Designing a minibinder against Legionellales bacterioferritin

The starting design is a helical minibinder of 94 residues that rests its third and fourth helices against bacterioferritin, an iron-storage protein from Legionellales.

Target: MKDKDFIKHIKKIREDARQHLKRGPVTENYGLDLKYVHDLLNSALATELICSLRYRKHYYQAAALGASVAAGEFLEHANQETDHANQIAQRIVQLGGEPDFSPNGLSERSHSDYVDCPDIECMVKENLIAERIAIDIYREMVHKIGNADPTTRHLLEGILAVEEEHADDLLDLAAEYKISLD

Starting binder: GEELLRRYVAQLERLFQAYARRGELPSPEEVEALLARLYDEGEAKGEITFEEFAGVAIMVQPLFTSAQRAVFRAGWKRLRRRHRAERDRRERRQ

A model of the two together, with the target as the first chain:
Amino acid sequence: MKDKDFIKHIKKIREDARQHLKRGPVTENYGLDLKYVHDLLNSALATELICSLRYRKHYYQAAALGASVAAGEFLEHANQETDHANQIAQRIVQLGGEPDFSPNGLSERSHSDYVDCPDIECMVKENLIAERIAIDIYREMVHKIGNADPTTRHLLEGILAVEEEHADDLLDLAAEYKISLD
Amino acid sequence: GEELLRRYVAQLERLFQAYARRGELPSPEEVEALLARLYDEGEAKGEITFEEFAGVAIMVQPLFTSAQRAVFRAGWKRLRRRHRAERDRRERRQ
Repeated sequence: MKDKDFIKHIKKIREDARQHLKRGPVTENYGLDLKYVHDLLNSALATELICSLRYRKHYYQAAALGASVAAGEFLEHANQETDHANQIAQRIVQLGGEPDFSPNGLSERSHSDYVDCPDIECMVKENLIAERIAIDIYREMVHKIGNADPTTRHLLEGILAVEEEHADDLLDLAAEYKISLD
Repeated sequence: GEELLRRYVAQLERLFQAYARRGELPSPEEVEALLARLYDEGEAKGEITFEEFAGVAIMVQPLFTSAQRAVFRAGWKRLRRRHRAERDRRERRQ
């Protein structure tokens, strides 16, 4: 009985696979509203772009201050946020959407802030705040995607792990520069 | 200065290229060990501070693939934490 139901299901999948070939990986059984997923991913894209710009600015400031330990972390984080933005943009395209790189409205689309800082302590604290925002948002996104789009879920889970590592790195920098987090 | 930097870069490239010929990566511990030797040698001669050595660590990373950079970064973090622990111990004795 279960084998009979499975065979009928496979036959339906085979029939559906011949329809709408231009949609590529978005098959007839794609289980989420595409506009919802595109909007979710575009807000994450904006956040990654803002984070990349913030870290890159802080890299140059830290380097100019001679704080090369901090500068090295900020540069690596900036490059990783750019990689995240590119991965998200590619997924949006793969799902038939348009990635939004427009500088107009970028800050409003982002979940975290671009923050200017006068010293290493400010930079470490503000970047840690932004990472904690990102961690909570990516966890919520993973939950919202659920089992309906495992490929997007896997992407978001990978980014989440890196953002958690970034938070650990910032705690380590706080210890390095004797920055109080209380 | 410039001669010390060239020696550091050459030693790091040698480590990663030796493993890359076999399709492999060094361990974070092997990277840490090399970085510690390079830093300790320069520091003992008064040629480099730890912050200056961190600057070298930034400058060399573009030479690496993404996988090599990840291992390099892990080894660098290990050295940084060890150096910080030693610094904190010295400061407590004062």

Binder helix 3 lies along the target's A67 to G72, a stretch of small, uncharged residues. Helix 4 presents arginines and a lysine to the target's acidic E73, E165, D169, D172 and E176. Each variant is compared with the reference, the best design up to that point. All structures and effects here are model predictions, untested by experiment.

What happens when R73E and R81Y are made together in binder helix 4? Predicted affinity decreases sharply. The arginines form salt bridges with the target's E73 and D172, respectively, whereas the variant cannot be placed reliably. Removing positive charges and adding a negative one probably suits this acidic surface badly, though the changes cannot be judged separately.

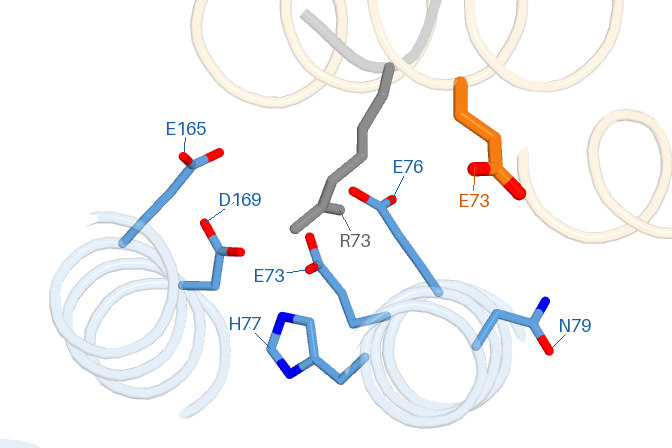
R73E near the target's E73 and E76, with the old side chain gray, the new one orange and target residues blue. Here and below, any dashes link polar atoms that lie close in one sampled model; only those that persist from model to model count as bonds in the text.

How does E51D, in helix 3, fare? It is a poorer predicted binder. Binder E51 nestles against the target's A67 and V69 and hydrogen-bonds to Y177 and the backbone of S68 and V69. Aspartate only grazes G66, S68 and V69, and binder F50 loses touch with V69. The charge is unchanged, so the shorter reach is the likely cause.

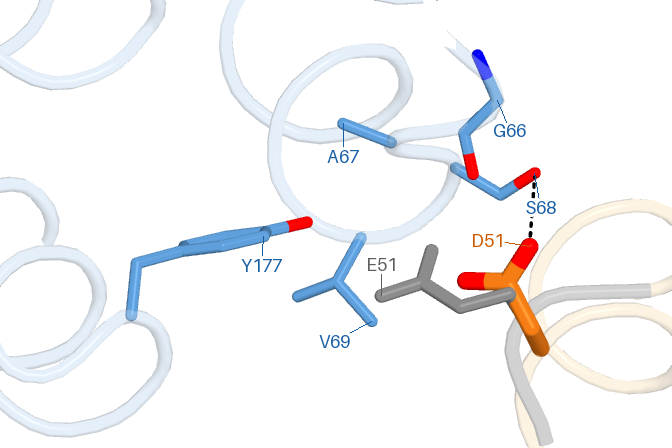
E51D beside the target's G66 to V69 and Y177.

What does R73Y do on its own? This variant is predicted to bind better and becomes the reference. Tyrosine gives up the salt bridge to the target's E73 but lies against E73 and E76 and hydrogen-bonds to E73 and D169. Binder R80 and R81 also gain salt bridges to D169. A ring apparently suits this spot, perhaps by covering the nonpolar stems of the glutamates.

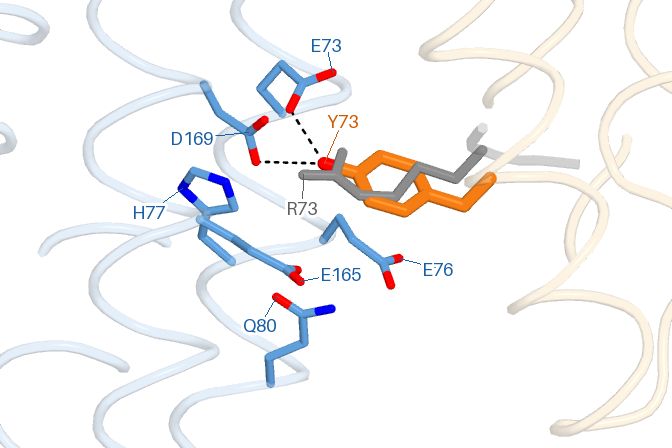
R73Y with the target's E73, E76 and D169.

Next, what of K77D with R84L in helix 4? The predicted effect is strongly negative. In the reference, K77 pairs with the target's D169, and R84 pairs with D172 while touching A175 and E176. The variant has no dependable placement. Neither replacement can form those salt bridges, and aspartate may repel D169.

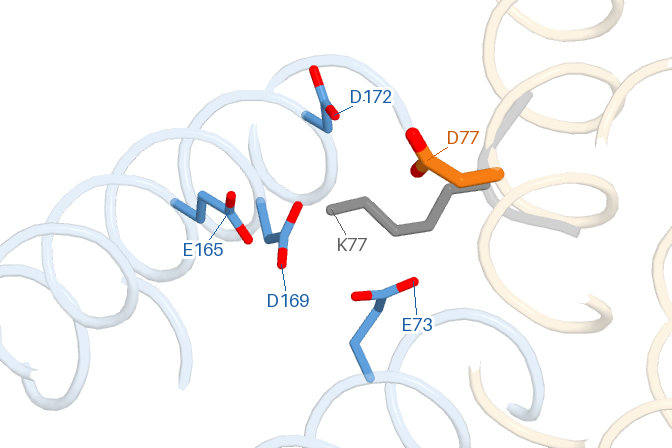
K77D, with the variant overlaid on the earlier design's pose, near the target's E165, D169 and D172.

And E51D combined with K77G? The variant is a far poorer predicted binder, and its position on the target is uncertain. E51D is already unfavorable alone in the starting design. Glycine plausibly adds to the cost by removing the salt bridge to the target's D169 and loosening helix 4.

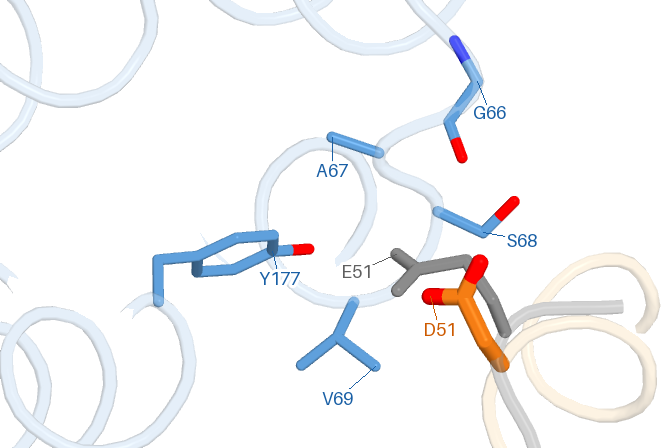
E51D near the target's S68, V69 and Y177.

How do E51Q and I58V work together in helix 3? Predicted affinity decreases. Glutamine keeps the hydrogen bonds to the target's Y177 and the S68 and V69 backbone, adding one to E176, but loses contact with A67. Binder position 58 trades the target's A71 and G72 for Y59. Glutamate's charge may strengthen those hydrogen bonds, but the loss could come from either change.

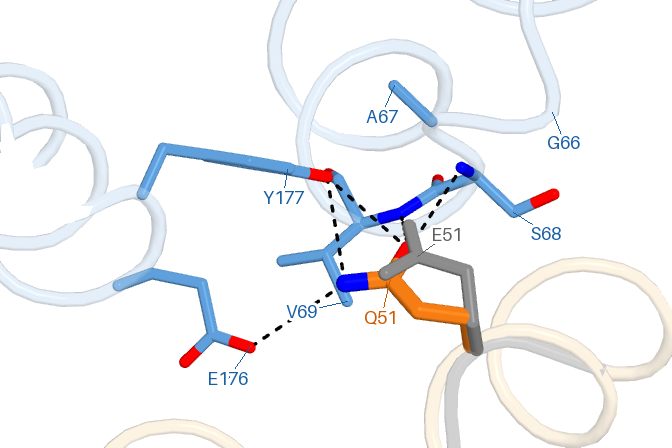
E51Q among the target's S68, V69, E176 and Y177.

What follows from R80L and R87Q in helix 4? The design is predicted to bind worse. Binder R80 forms salt bridges with the target's E73, D169 and D172, whereas leucine simply leans on V69 and E176. R87 hydrogen-bonds to the backbone of A175 and E176, but glutamine finds no lasting partner. Nonpolar contact seemingly cannot replace these polar links.

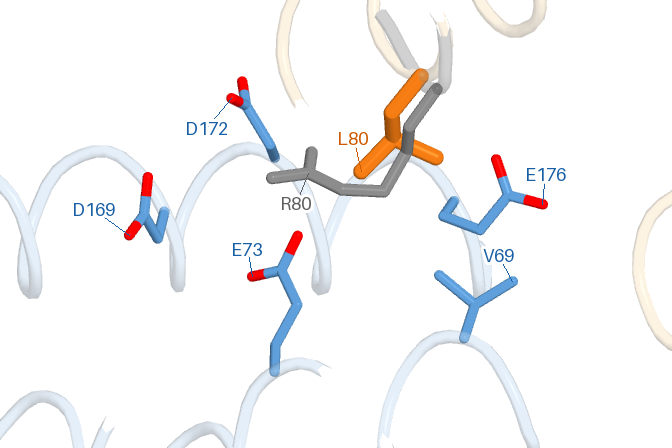
R80L facing the target's V69, E73, D169, D172 and E176.

What about R80A paired with R84M? Predicted affinity decreases greatly, and the model cannot settle on a bound arrangement. Both arginines pair with the target's D172 in the reference, and R80 also reaches E73 and D169. Two nonpolar replacements probably leave too little positive charge facing this cluster.

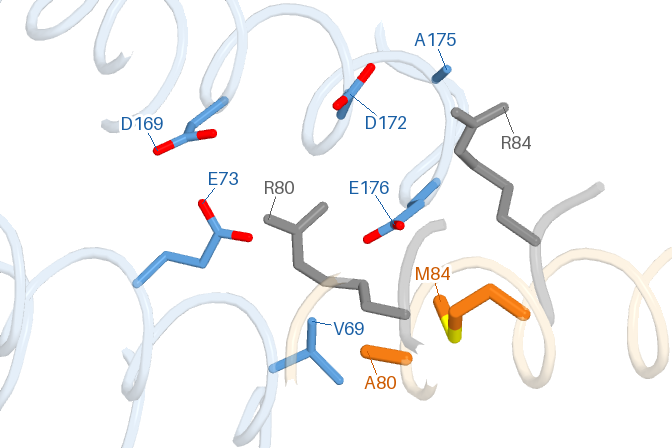
R80A and R84M opposite the target's E73, D169, D172, A175 and E176.

What is the effect of A54G with I58V in helix 3? The predicted effect is positive, and both changes enter the reference. Alanine rests on the target's S68 and V69, which glycine only brushes. Valine keeps A71 and exchanges G72 for Y59. Binder Q61 gains contact with L75 and a hydrogen bond to the G72 backbone, although binder Y73 lets go of the target's E73. Smaller side chains may let the helix settle more favorably. Since I58V also appears in a poorer variant, its own contribution is unclear.

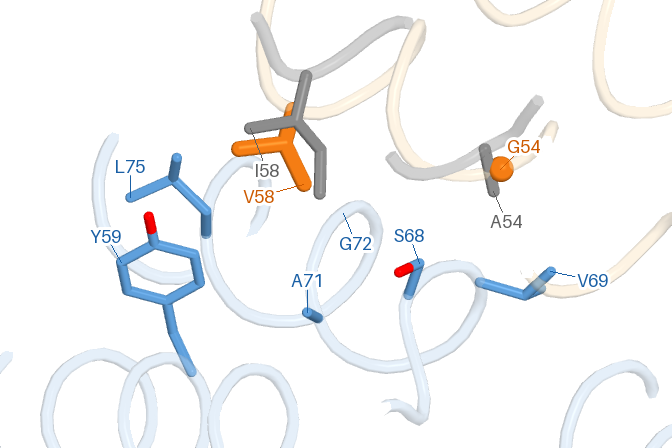
A54G and I58V against the target's Y59, S68, V69, A71 and G72.

How do K77R and E91M perform in helix 4? Together they make a poorer predicted binder. Arginine preserves the lysine's salt bridges to the target's E165 and D169. Methionine gives up the salt bridge between binder E91 and target K178, leaving only a faint touch. That lost pairing is the likelier explanation, although neither change is tried alone.

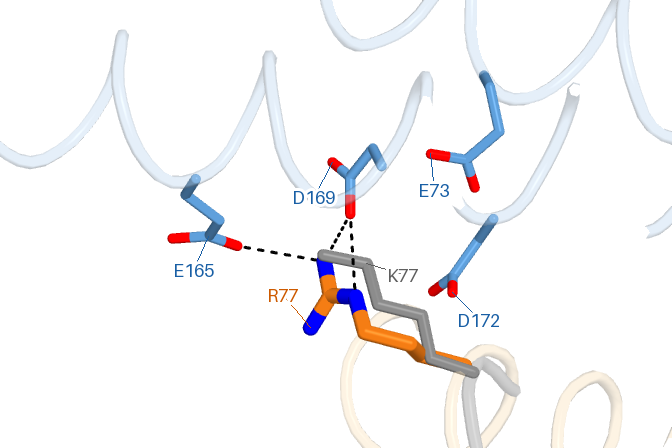
K77R near the target's E165 and D169.

What do V58T and Q61M bring to the binder? The variant is predicted to bind much worse. V58 sits against the target's Y59 and A71, while the more polar threonine meets G72 instead. Q61 touches L75 and E76 and hydrogen-bonds to N79 and the backbone of G72 and E76. Methionine hardly reaches E76 and lacks the amide for those bonds. Both losses probably matter.

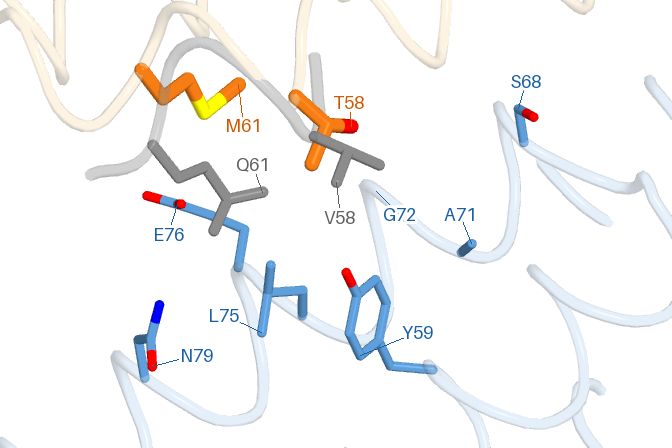
V58T and Q61M with the target's Y59, A71, G72, L75, E76 and N79.

What comes of A70R and Y73F in helix 4? Predicted affinity increases, and both are carried forward. Binder A70 has no steady partner, but arginine reaches the target's E165 to form a salt bridge. Phenylalanine drops the tyrosine's hydrogen bond to the G72 backbone and spreads over the target's G72, E73 and E76. The hydroxyl thus seems dispensable, though the gain belongs to the pair.

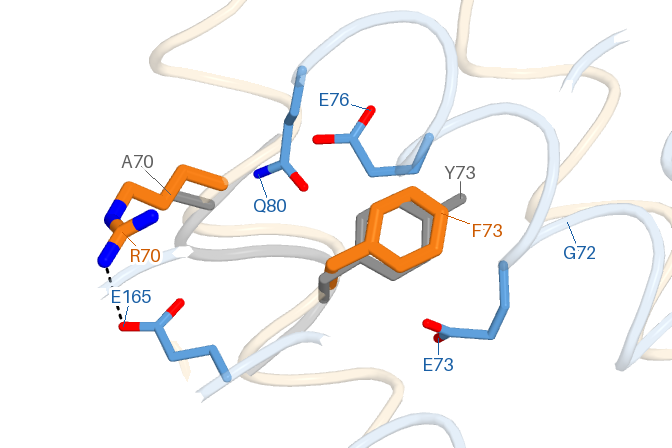
A70R and Y73F by the target's G72, E73, E76 and E165.

Where do G54H in helix 3 and R84N in helix 4 lead? They give a much poorer predicted binder, with no trustworthy placement. Histidine may crowd the target's S68 and V69, which lie just beside the glycine. Asparagine cannot keep R84's salt bridge to D172 and may be too short to reach A175.

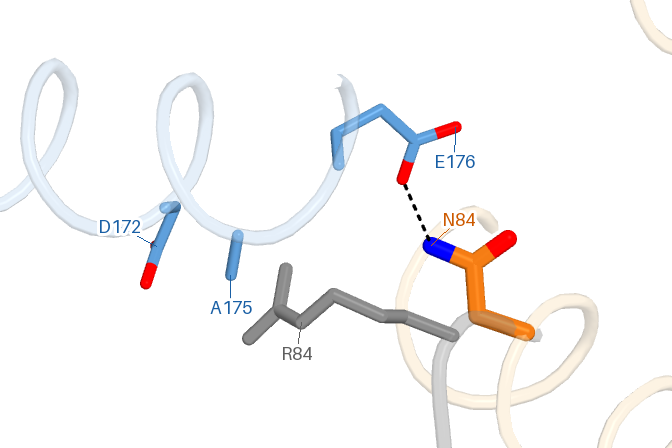
R84N near the target's D172, A175 and E176.

How does the binder respond to E51Y and S66G? The predicted effect is large and negative. Tyrosine lies against the target's V69, E176 and Y177 and hydrogen-bonds to E176, but the glutamate's bonds to Y177 and the S68 and V69 backbone disappear. In helix 4, glycine loses serine's marginal contact with the target's D83. The missing hydrogen bonds are a likely cause, and glycine may also weaken the helix.

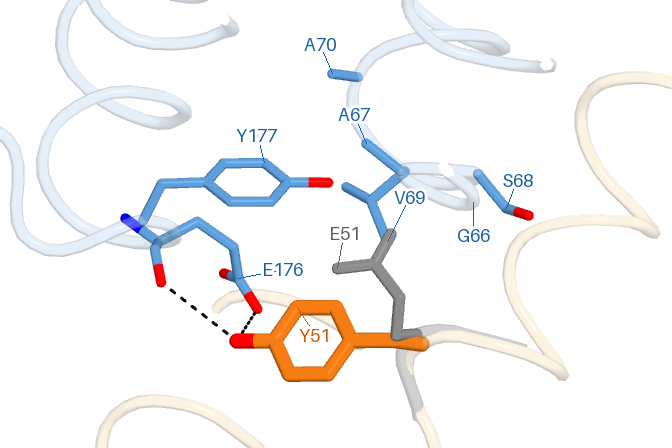
E51Y alongside the target's S68, V69, E176 and Y177.

What results from Q61E and R84Q? Predicted affinity is about unchanged, so the reference stays. Binder E61 keeps the target's L75 and N79 but loses the backbone hydrogen bonds. Q84 still touches A175 without pairing with D172, while binder R80 gains a salt bridge to D169. The contacts do not fully explain this tolerance, but R84 is evidently not essential here.

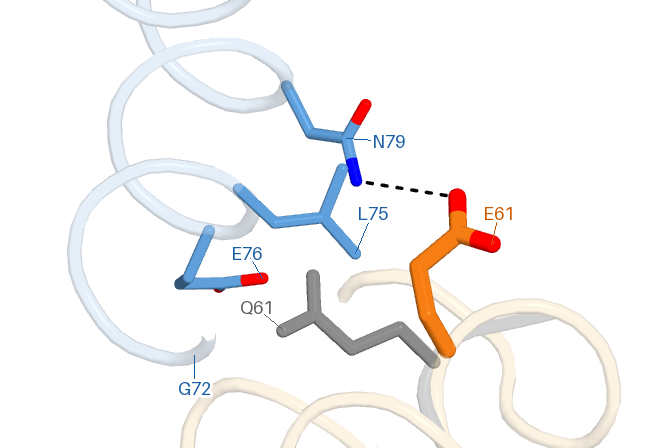
Q61E next to the target's G72, L75, E76 and N79.

The best design overall carries A54G, I58V, A70R and R73F. It is predicted to bind far better than the start, with a confidently modelled interface.

Final binder: GEELLRRYVAQLERLFQAYARRGELPSPEEVEALLARLYDEGEAKGEITFEEFGGVAVMVQPLFTSAQRRVFFAGWKRLRRRHRAERDRRERRQ

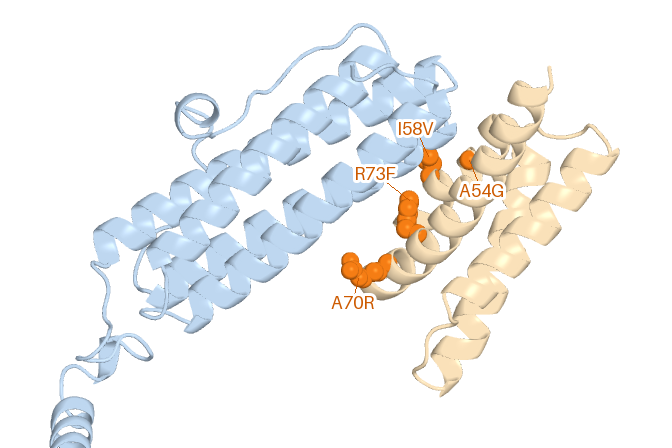
The final complex, with the target pale blue, the binder pale orange and side chains that differ from the start as orange spheres.

The predictions favor glutamate at binder position 51, reaching the target's Y177 and the S68 and V69 backbone. Next to it, they favor a small residue at 54 and a compact nonpolar one at 58, with glycine and valine succeeding as a pair. Position 61 suits glutamine or a similar hydrogen-bonding partner for the target's N79, and position 73 suits an aromatic ring over the target's G72, E73 and E76.

Along helix 4, they favor positive side chains at 70, 77, 80 and 81 facing the target's acidic cluster, R87 at the backbone of A175 and E176, and E91 opposite K178. Position 84 takes arginine, or glutamine alongside Q61E. The things to avoid are a shorter or aromatic residue at 51, bulk at 54, acids at 73 or 77, and nonpolar replacements for the charged residues at 80, 84 and 91. Most of these preferences come from paired changes, so they are less certain for any single position.